Student: The target is a bacterial DUF2283 domain-containing protein: MRLSYHADTDSLYIHLVERPGTEAQEVAPGIVVDFDDSGKPVGIDIDHAQSVLDLTTLEAESLPLKVSTA

The starting nanobody, numbered sequentially, is: QVQLVESGGGVVQPGRSLRLSCAASGSISNIANEGWYRQAPGKQRELVASISSRRNLTNYADSVKGRFTISRDNSKNTMYLQMNSLKPEDTAVYYCYALVKIYSYGYYYSYERYWGQGTQVTVSS

Predicted complex (target, then binder):
Amino acid sequence: MRLSYHADTDSLYIHLVERPGTEAQEVAPGIVVDFDDSGKPVGIDIDHAQSVLDLTTLEAESLPLKVSTA
Amino acid sequence: QVQLVESGGGVVQPGRSLRLSCAASGSISNIANEGWYRQAPGKQRELVASISSRRNLTNYADSVKGRFTISRDNSKNTMYLQMNSLKPEDTAVYYCYALVKIYSYGYYYSYERYWGQGTQVTVSS
């Protein structure tokens, strides 16, 4: 899962899987879900990210994957 | 970059029909989803109907299911809302709406939102 911030539009994109989206639906004001051809979600776009999110930190807890360390 | 112009609003008696139109112009090739919202006096704006650009997947508010039909004519870049069996509670300003996709590198997507100026629909006896 990958996060991308787009400063031009002040939006945060959450990549659920690395596949192209072919359809979009705004599920709440400022929140769009992208779907593939099978109707499965592939990404989430959050508009006005600096006003609705805390972008000064990012924490992930209890994810079922290994975090690489140096 | 997208302009939306509504038409077709008016005053009608209960049980009658109206058809709203929304003509789109400008950078319309990137419209991903479009639809209609309405706002009655003293109420919050609510979704009425939407239609996706690629597969024409429709969504309706429960209050209008079976009475309203959204459609699109791509040759005219115009979206329609057919409103049948109108009720006094359908009285509102109706806004057309477009969700426009913006590409970035890779599979990163962001969206801009465009609204029409609104058209009044009044249902009264």

Tutor: Every structure and outcome here is a model's prediction, not a laboratory measurement.

Student: What do the binder edits S52→P, R54→S and L99→I do? In CDR2, S52 and R54 hydrogen-bond to target E23, with R54 also against T22. In CDR3, L99 touches target V32.

Tutor: This variant underperforms the starting design, our template, in silico. It has no reliable pose. Proline lacks serine's hydroxyl and may distort the loop, though no edit is tested alone.

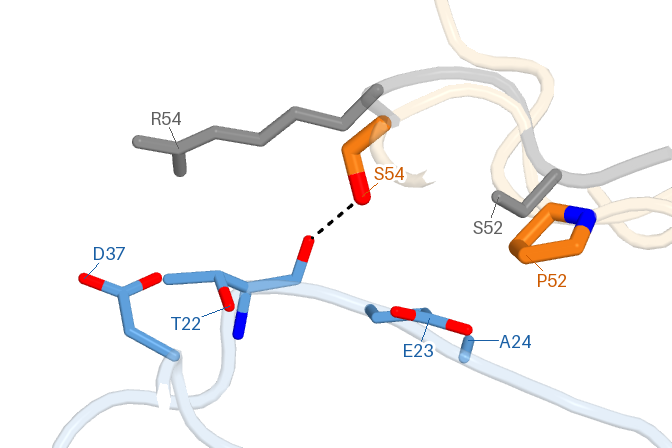
R54→S and S52→P near target T22, E23 and D37, with old side chains gray, new ones orange and target residues blue. These views use one predicted model apiece and draw its polar contacts as dashes; some don't hold up in repeat predictions, and the text doesn't count them.

Student: What about S52→G, I102→K and Y111→N? In CDR3, I102 grazes target T9, while Y111 covers A24, V32, D34 and D45 and hydrogen-bonds to D34.

Tutor: The variant comes out behind in the prediction, and its placement is uncertain. Asparagine may cover that partly nonpolar strand surface poorly.

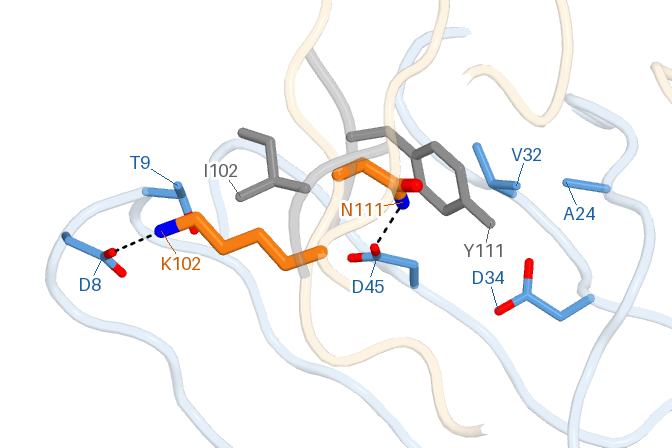
Y111→N and I102→K with target T9, A24, V32 and D34.

Student: Suppose Y111→D comes with L57→I and Y108→S? Binder L57 brushes target E23, and Y108 rests on S4, H6 and H15.

Tutor: That underperforms too, with no settled pose. Aspartate would face the target's acidic D34 and D45, so repulsion is plausible.

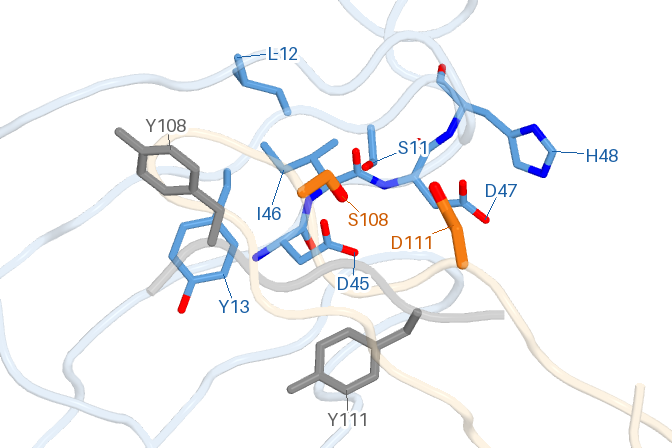
Y108→S and Y111→D laid onto the template's pose, near target Y13, D45 and D47.

Student: And S52→G with K101→R and S104→G? In CDR3, K101 just reaches target G21, and S104 has no lasting partner.

Tutor: The prediction is about level, so the template stays. G52 loses the hydrogen bond to target E23, while R101 forms a salt bridge with D34. These may offset each other; either way, the serine is not indispensable.

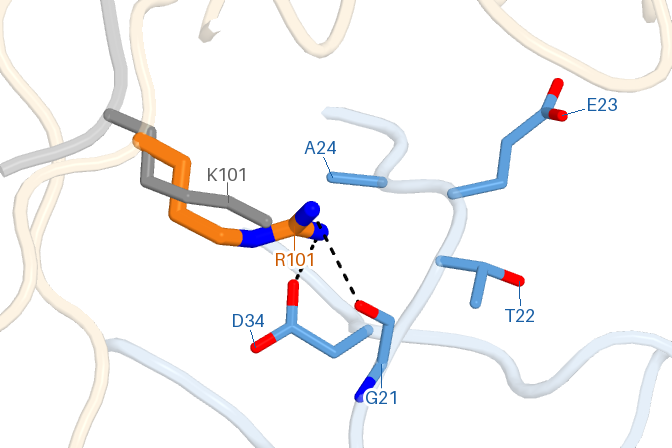
K101→R with target G21, A24 and D34.

Student: How about L99→Y, Y108→N, Y109→E and Y111→G together? Binder Y109 lies against target Y13 and D34.

Tutor: It roughly ties with the template and is not kept. The pose shifts: Y99 covers target A24, V32 and D45, N108 bonds to the R19 and G21 backbone, and E109 hardly reaches Y13. G111 bonds to D45 through its backbone. The new tyrosine seems to take over much of Y111's job.

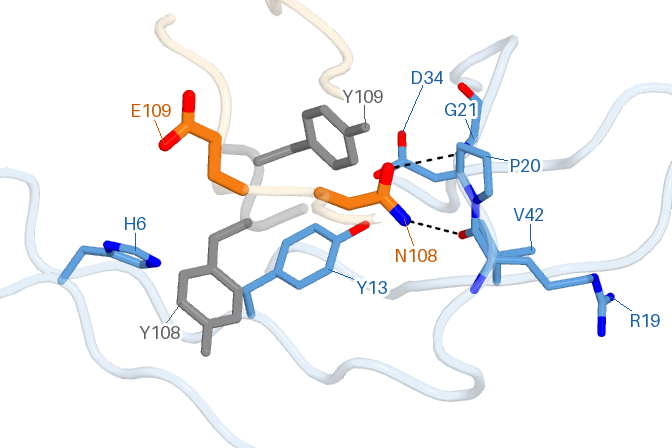
Y108→N and Y109→E with target Y13, R19, P20 and G21.

Student: What of R55→Y, L57→T, Y108→L and S110→N? In CDR2, R55 lies along target E23 and bonds to it and to D37's backbone. Binder S110 hydrogen-bonds to T9.

Tutor: This one falls behind in the prediction, with no dependable pose. Removing a positive charge from that acidic neighborhood may contribute.

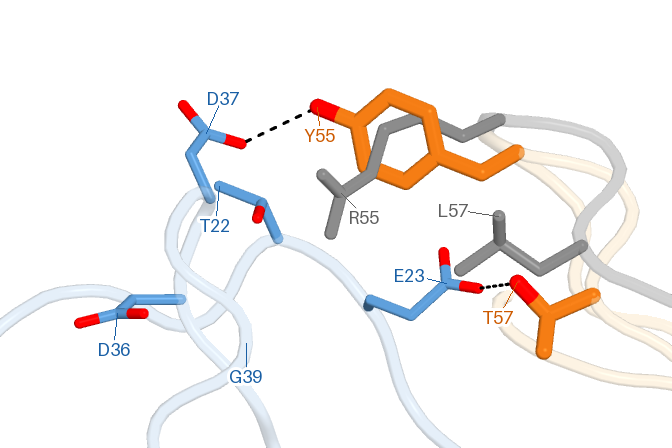
R55→Y and L57→T with target E23, D36 and D37.

Student: Take R55→N, Y111→L and R113→L. In CDR3, R113 forms salt bridges with target E26 and D47 and touches G30.

Tutor: The variant underperforms by a wide margin, and the model cannot place it reliably. Neutral residues cannot replace those salt bridges, and losing both arginines probably weakens the charge match to this acidic target.

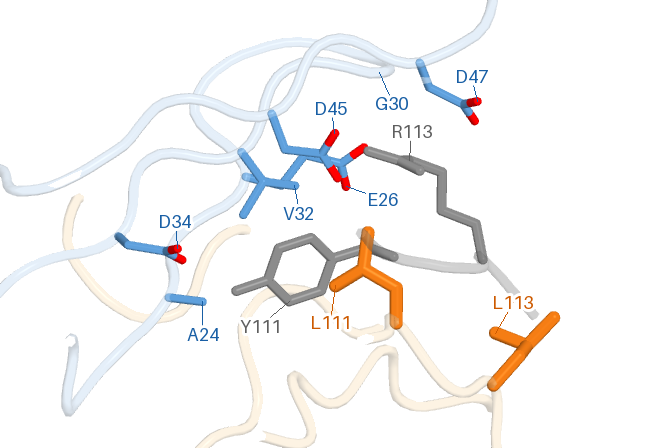
Y111→L and R113→L with target E26, V32, D34 and D47.

Student: What if Y111 stays, with R55→L, L99→I, Y108→D and R113→V?

Tutor: It still comes out behind, again without a trustworthy pose. The same arginines are gone and an acid is added, which fits the charge explanation without isolating it.

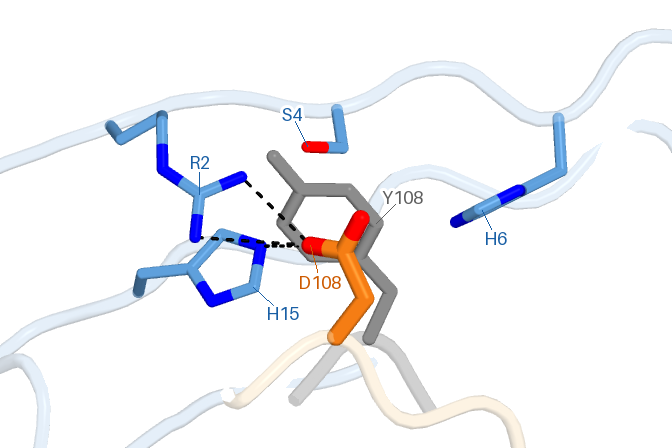
Y108→D with target R2, S4, H6 and H15.

Student: How do N33→D, R54→H and S104→H fare? In CDR1, N33 hydrogen-bonds to the backbone of target A24.

Tutor: They underperform in silico, leaving the pose unresolved. Aspartate lacks the amide's hydrogen-bond donor and brings negative charge toward target E23 and E26, which may matter.

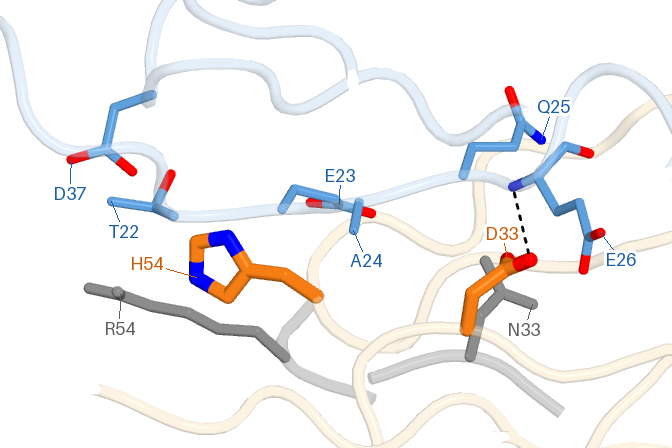
R54→H and N33→D with target T22, E23, A24 and E26.

Student: And E34→M, L57→M and K101→R? Binder E34, in CDR1, has no steady contact; the other two only skim target E23 and G21.

Tutor: This variant comes out ahead in the prediction and becomes the template. R101 bonds to target G21's backbone and pairs with D34, while M34 stays uninvolved and M57 barely meets E23. R101 also appeared in a level variant, so shedding the binder's acid may help too, but the credit cannot be divided.

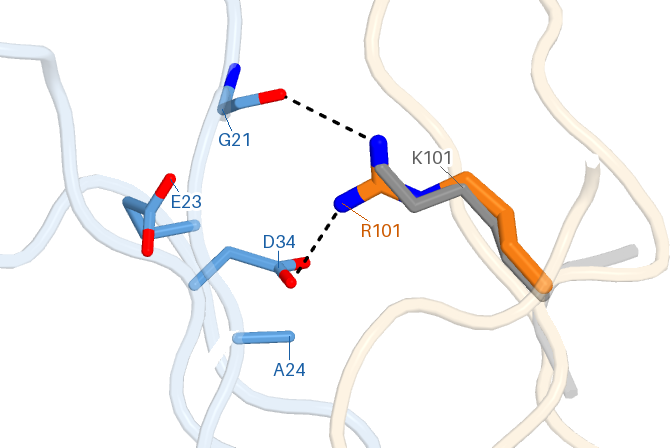
K101→R with target G21, E23 and D34.

Student: From there, what about R55→N, Y97→W, Y109→F and Y111→H? Binder Y97, in CDR3, hydrogen-bonds to target E26, and Y109 now bonds to G21's backbone.

Tutor: It lands far behind, with no credible pose. Three tyrosine hydroxyls disappear along with the arginine, so several polar links probably fail together.

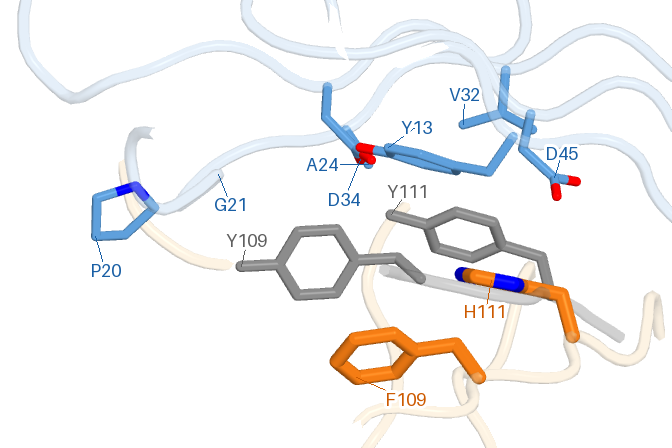
Y111→H and Y109→F laid onto the template's pose, near target Y13, G21, V32 and D34.

Student: Consider R55→H, M57→L, Y103→L and Y107→D. In CDR3, Y103 has no regular partner, while Y107 lies across the target loop of E18, R19 and P20.

Tutor: The template outperforms it in silico. H55 holds target E23 but loses D36 and D37. D107 gains a salt bridge with R2 yet sits near the like-charged E18, and Y109 lets go of G21. The new bridge apparently cannot repay those losses.

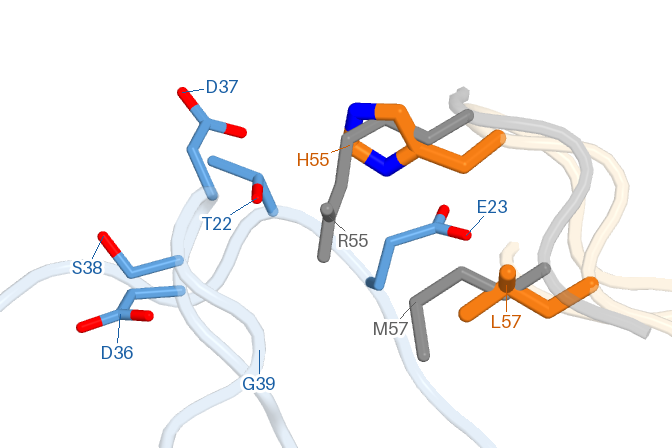
R55→H and M57→L with target E23, D36 and D37.

Student: What happens with S50→N, S110→E and Y111→L? Binder S50, in CDR2, grazes target Q25, and S110 now only brushes T9.

Tutor: The prediction hardly moves, and the template stays. N50 hydrogen-bonds to target Q25 and E26's backbone, and E110 rests on H6, close to the acidic D8. L111 keeps only V32, so gains elsewhere may be masking the tyrosine's loss.

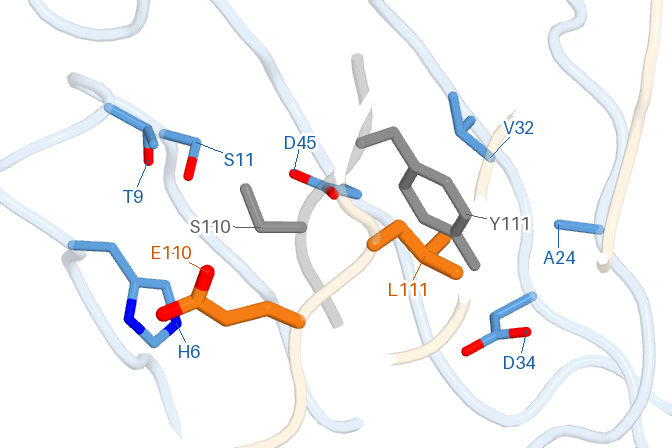
Y111→L and S110→E with target H6, T9, V32 and D34.

Student: And S50→N and S110→E with N56→G and Y108→I instead? Binder N56 makes no stable contact; Y108 now touches target H6 and Y13 and bonds to S11.

Tutor: This outperforms the template by a large margin in silico and replaces it. N50 makes the same bonds, I108 settles on target S4, Y13 and H15, and E110 bonds to T9 despite nearby D8. Binder N33 and M57 gain bonds to Q25, and R55 a salt bridge with E23. Isoleucine may fit the strand surface more snugly, and glycine may ease the CDR2 turn, all with Y111 retained. No single edit can claim the gain.

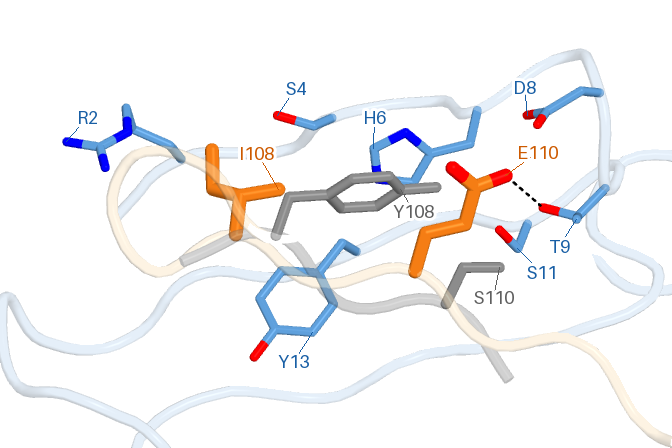
Y108→I and S110→E with target S4, H6, D8, T9 and Y13.

Student: What about S52→Y, S53→H and Y107→D? Binder S52 still bonds to target E23, S53 skims it, and Y107 covers E18 to P20.

Tutor: The variant comes out far behind and has no clear pose. Rings may crowd the space beside E23, while aspartate gives up the aromatic cover on the loop.

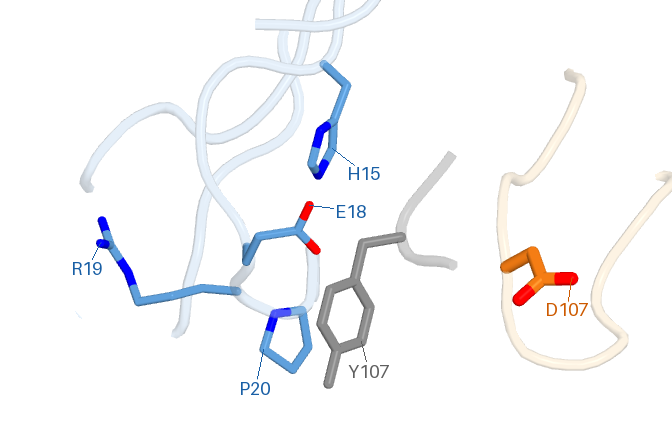
Y107→D laid onto the template's pose, near target E18, R19 and P20.

Student: Suppose R55→K, T58→I, G106→D and Y107→D? Binder T58 grazes target Q25, and G106's backbone bonds to R2.

Tutor: It underperforms heavily. K55 keeps some contacts but loses the salt bridge to target E23 and the bond to D36. D106 touches nothing steadily, D107 barely reaches R2, and I108 leaves its patch. The adjacent acids probably unseat this stretch of CDR3, and lysine seems an incomplete substitute for arginine.

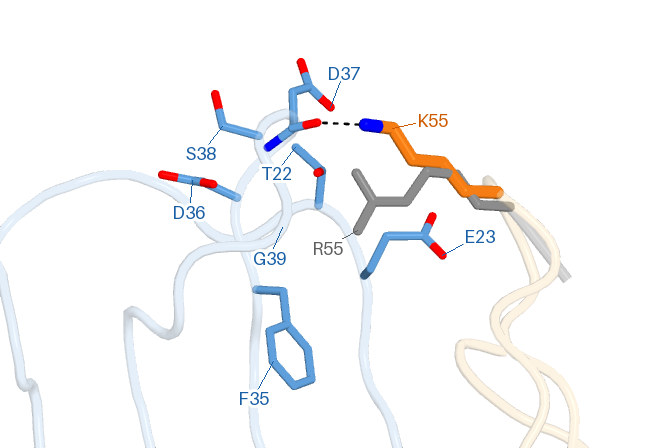
R55→K with target E23, D36 and D37.

Student: How about S52→D, Y97→W, Y107→N and Y109→F, at the contacts with target E23, E26, P20 and G21?

Tutor: That also trails far behind in the prediction, with no convincing placement. D52 would put an acid against E23, and the tyrosines' bonding and packing are probably missed.

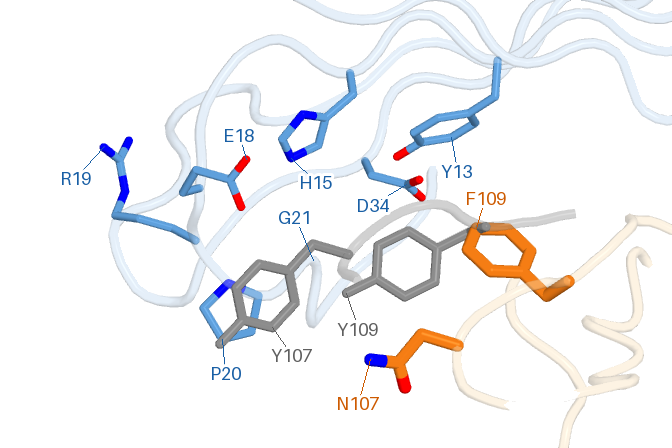
Y109→F and Y107→N laid onto the template's pose, near target Y13, P20 and G21.

Student: And N33→E, S53→F, Y107→S and Y111→Q? Binder N33 now bonds to both target A24 and Q25.

Tutor: It greatly underperforms, and the pose is undetermined. Again an acid replaces the amide, and two broadly packed rings go, so there are several plausible causes.

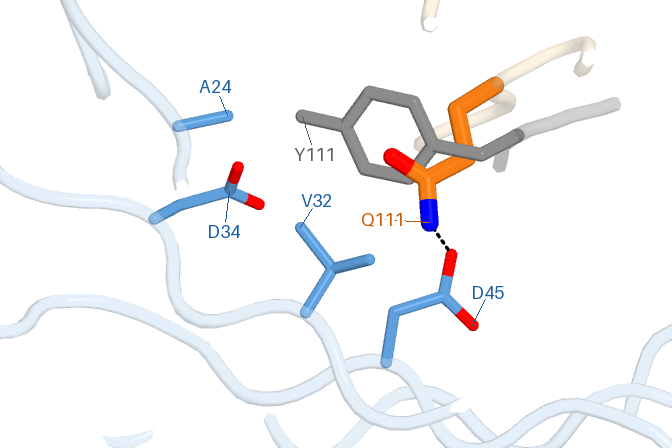
Y111→Q with target A24, V32, D34 and D45.

Student: What do S53→G, L99→F and Y103→D do? Binder S53 skims target E23, L99 sits on V32, and Y103 brushes H6.

Tutor: The variant comes out well behind. F99 touches target E26 as well as V32, D103 has no steady contact, and R113 loses its salt bridge with D47. That loss or the added acid may matter, but the contacts do not fully explain the drop, especially as tyrosine at 99 was tolerated in another variant.

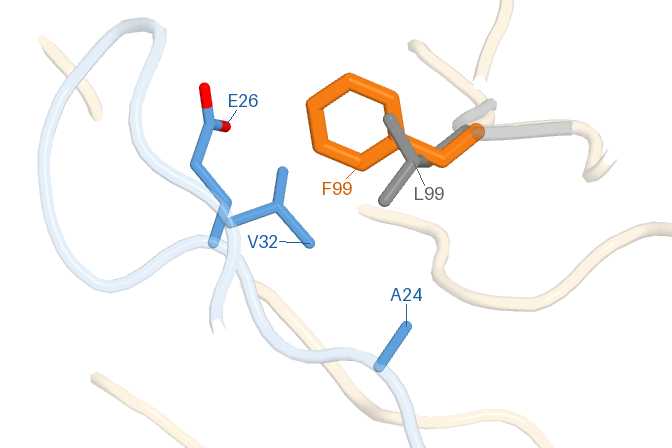
L99→F with target A24, E26 and V32.

Student: Which design is best overall?

Tutor: The template carrying E34→M, S50→N, N56→G, L57→M, K101→R, Y108→I and S110→E. It far outperforms the start in silico, although its predicted interface is only moderately confident: QVQLVESGGGVVQPGRSLRLSCAASGSISNIANMGWYRQAPGKQRELVANISSRRGMTNYADSVKGRFTISRDNSKNTMYLQMNSLKPEDTAVYYCYALVRIYSYGYIYEYERYWGQGTQVTVSS

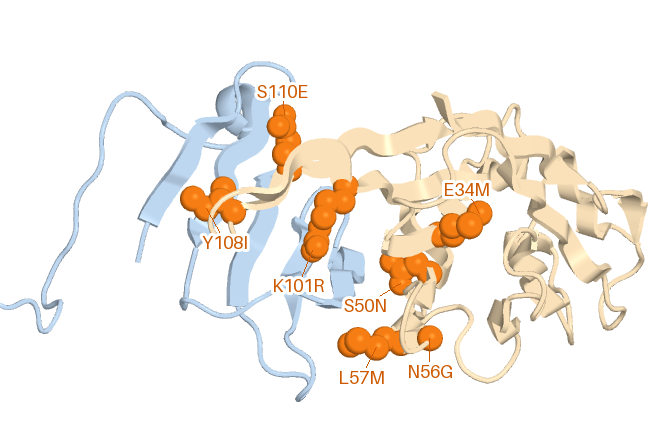
The whole final complex, target pale blue and binder pale orange, with side chains that differ from the start as orange spheres.

Student: So what does this target want from a binder?

Tutor: The predictions favor arginines facing its acids: binder R54 and R55 near target E23 and D37, R101 at D34, and R113 at E26 and D47. Along the target strand from E23 to E26, they favor a small residue at binder 52 and neutral hydrogen-bonding groups at N33, N50 and Y97.

In CDR3, they favor Y107 over the target's P20 loop, I108 on S4, Y13 and H15, Y109 at Y13 and G21, and L99 and Y111 over V32. Y111 is replaced without loss only when new contacts arise elsewhere.

They disfavor giving up R55, R113 or Y107, enlarging 52 and 53, and most added acids, though E110 beside target T9 is accommodated. Since edits always come in groups, each preference remains an inference.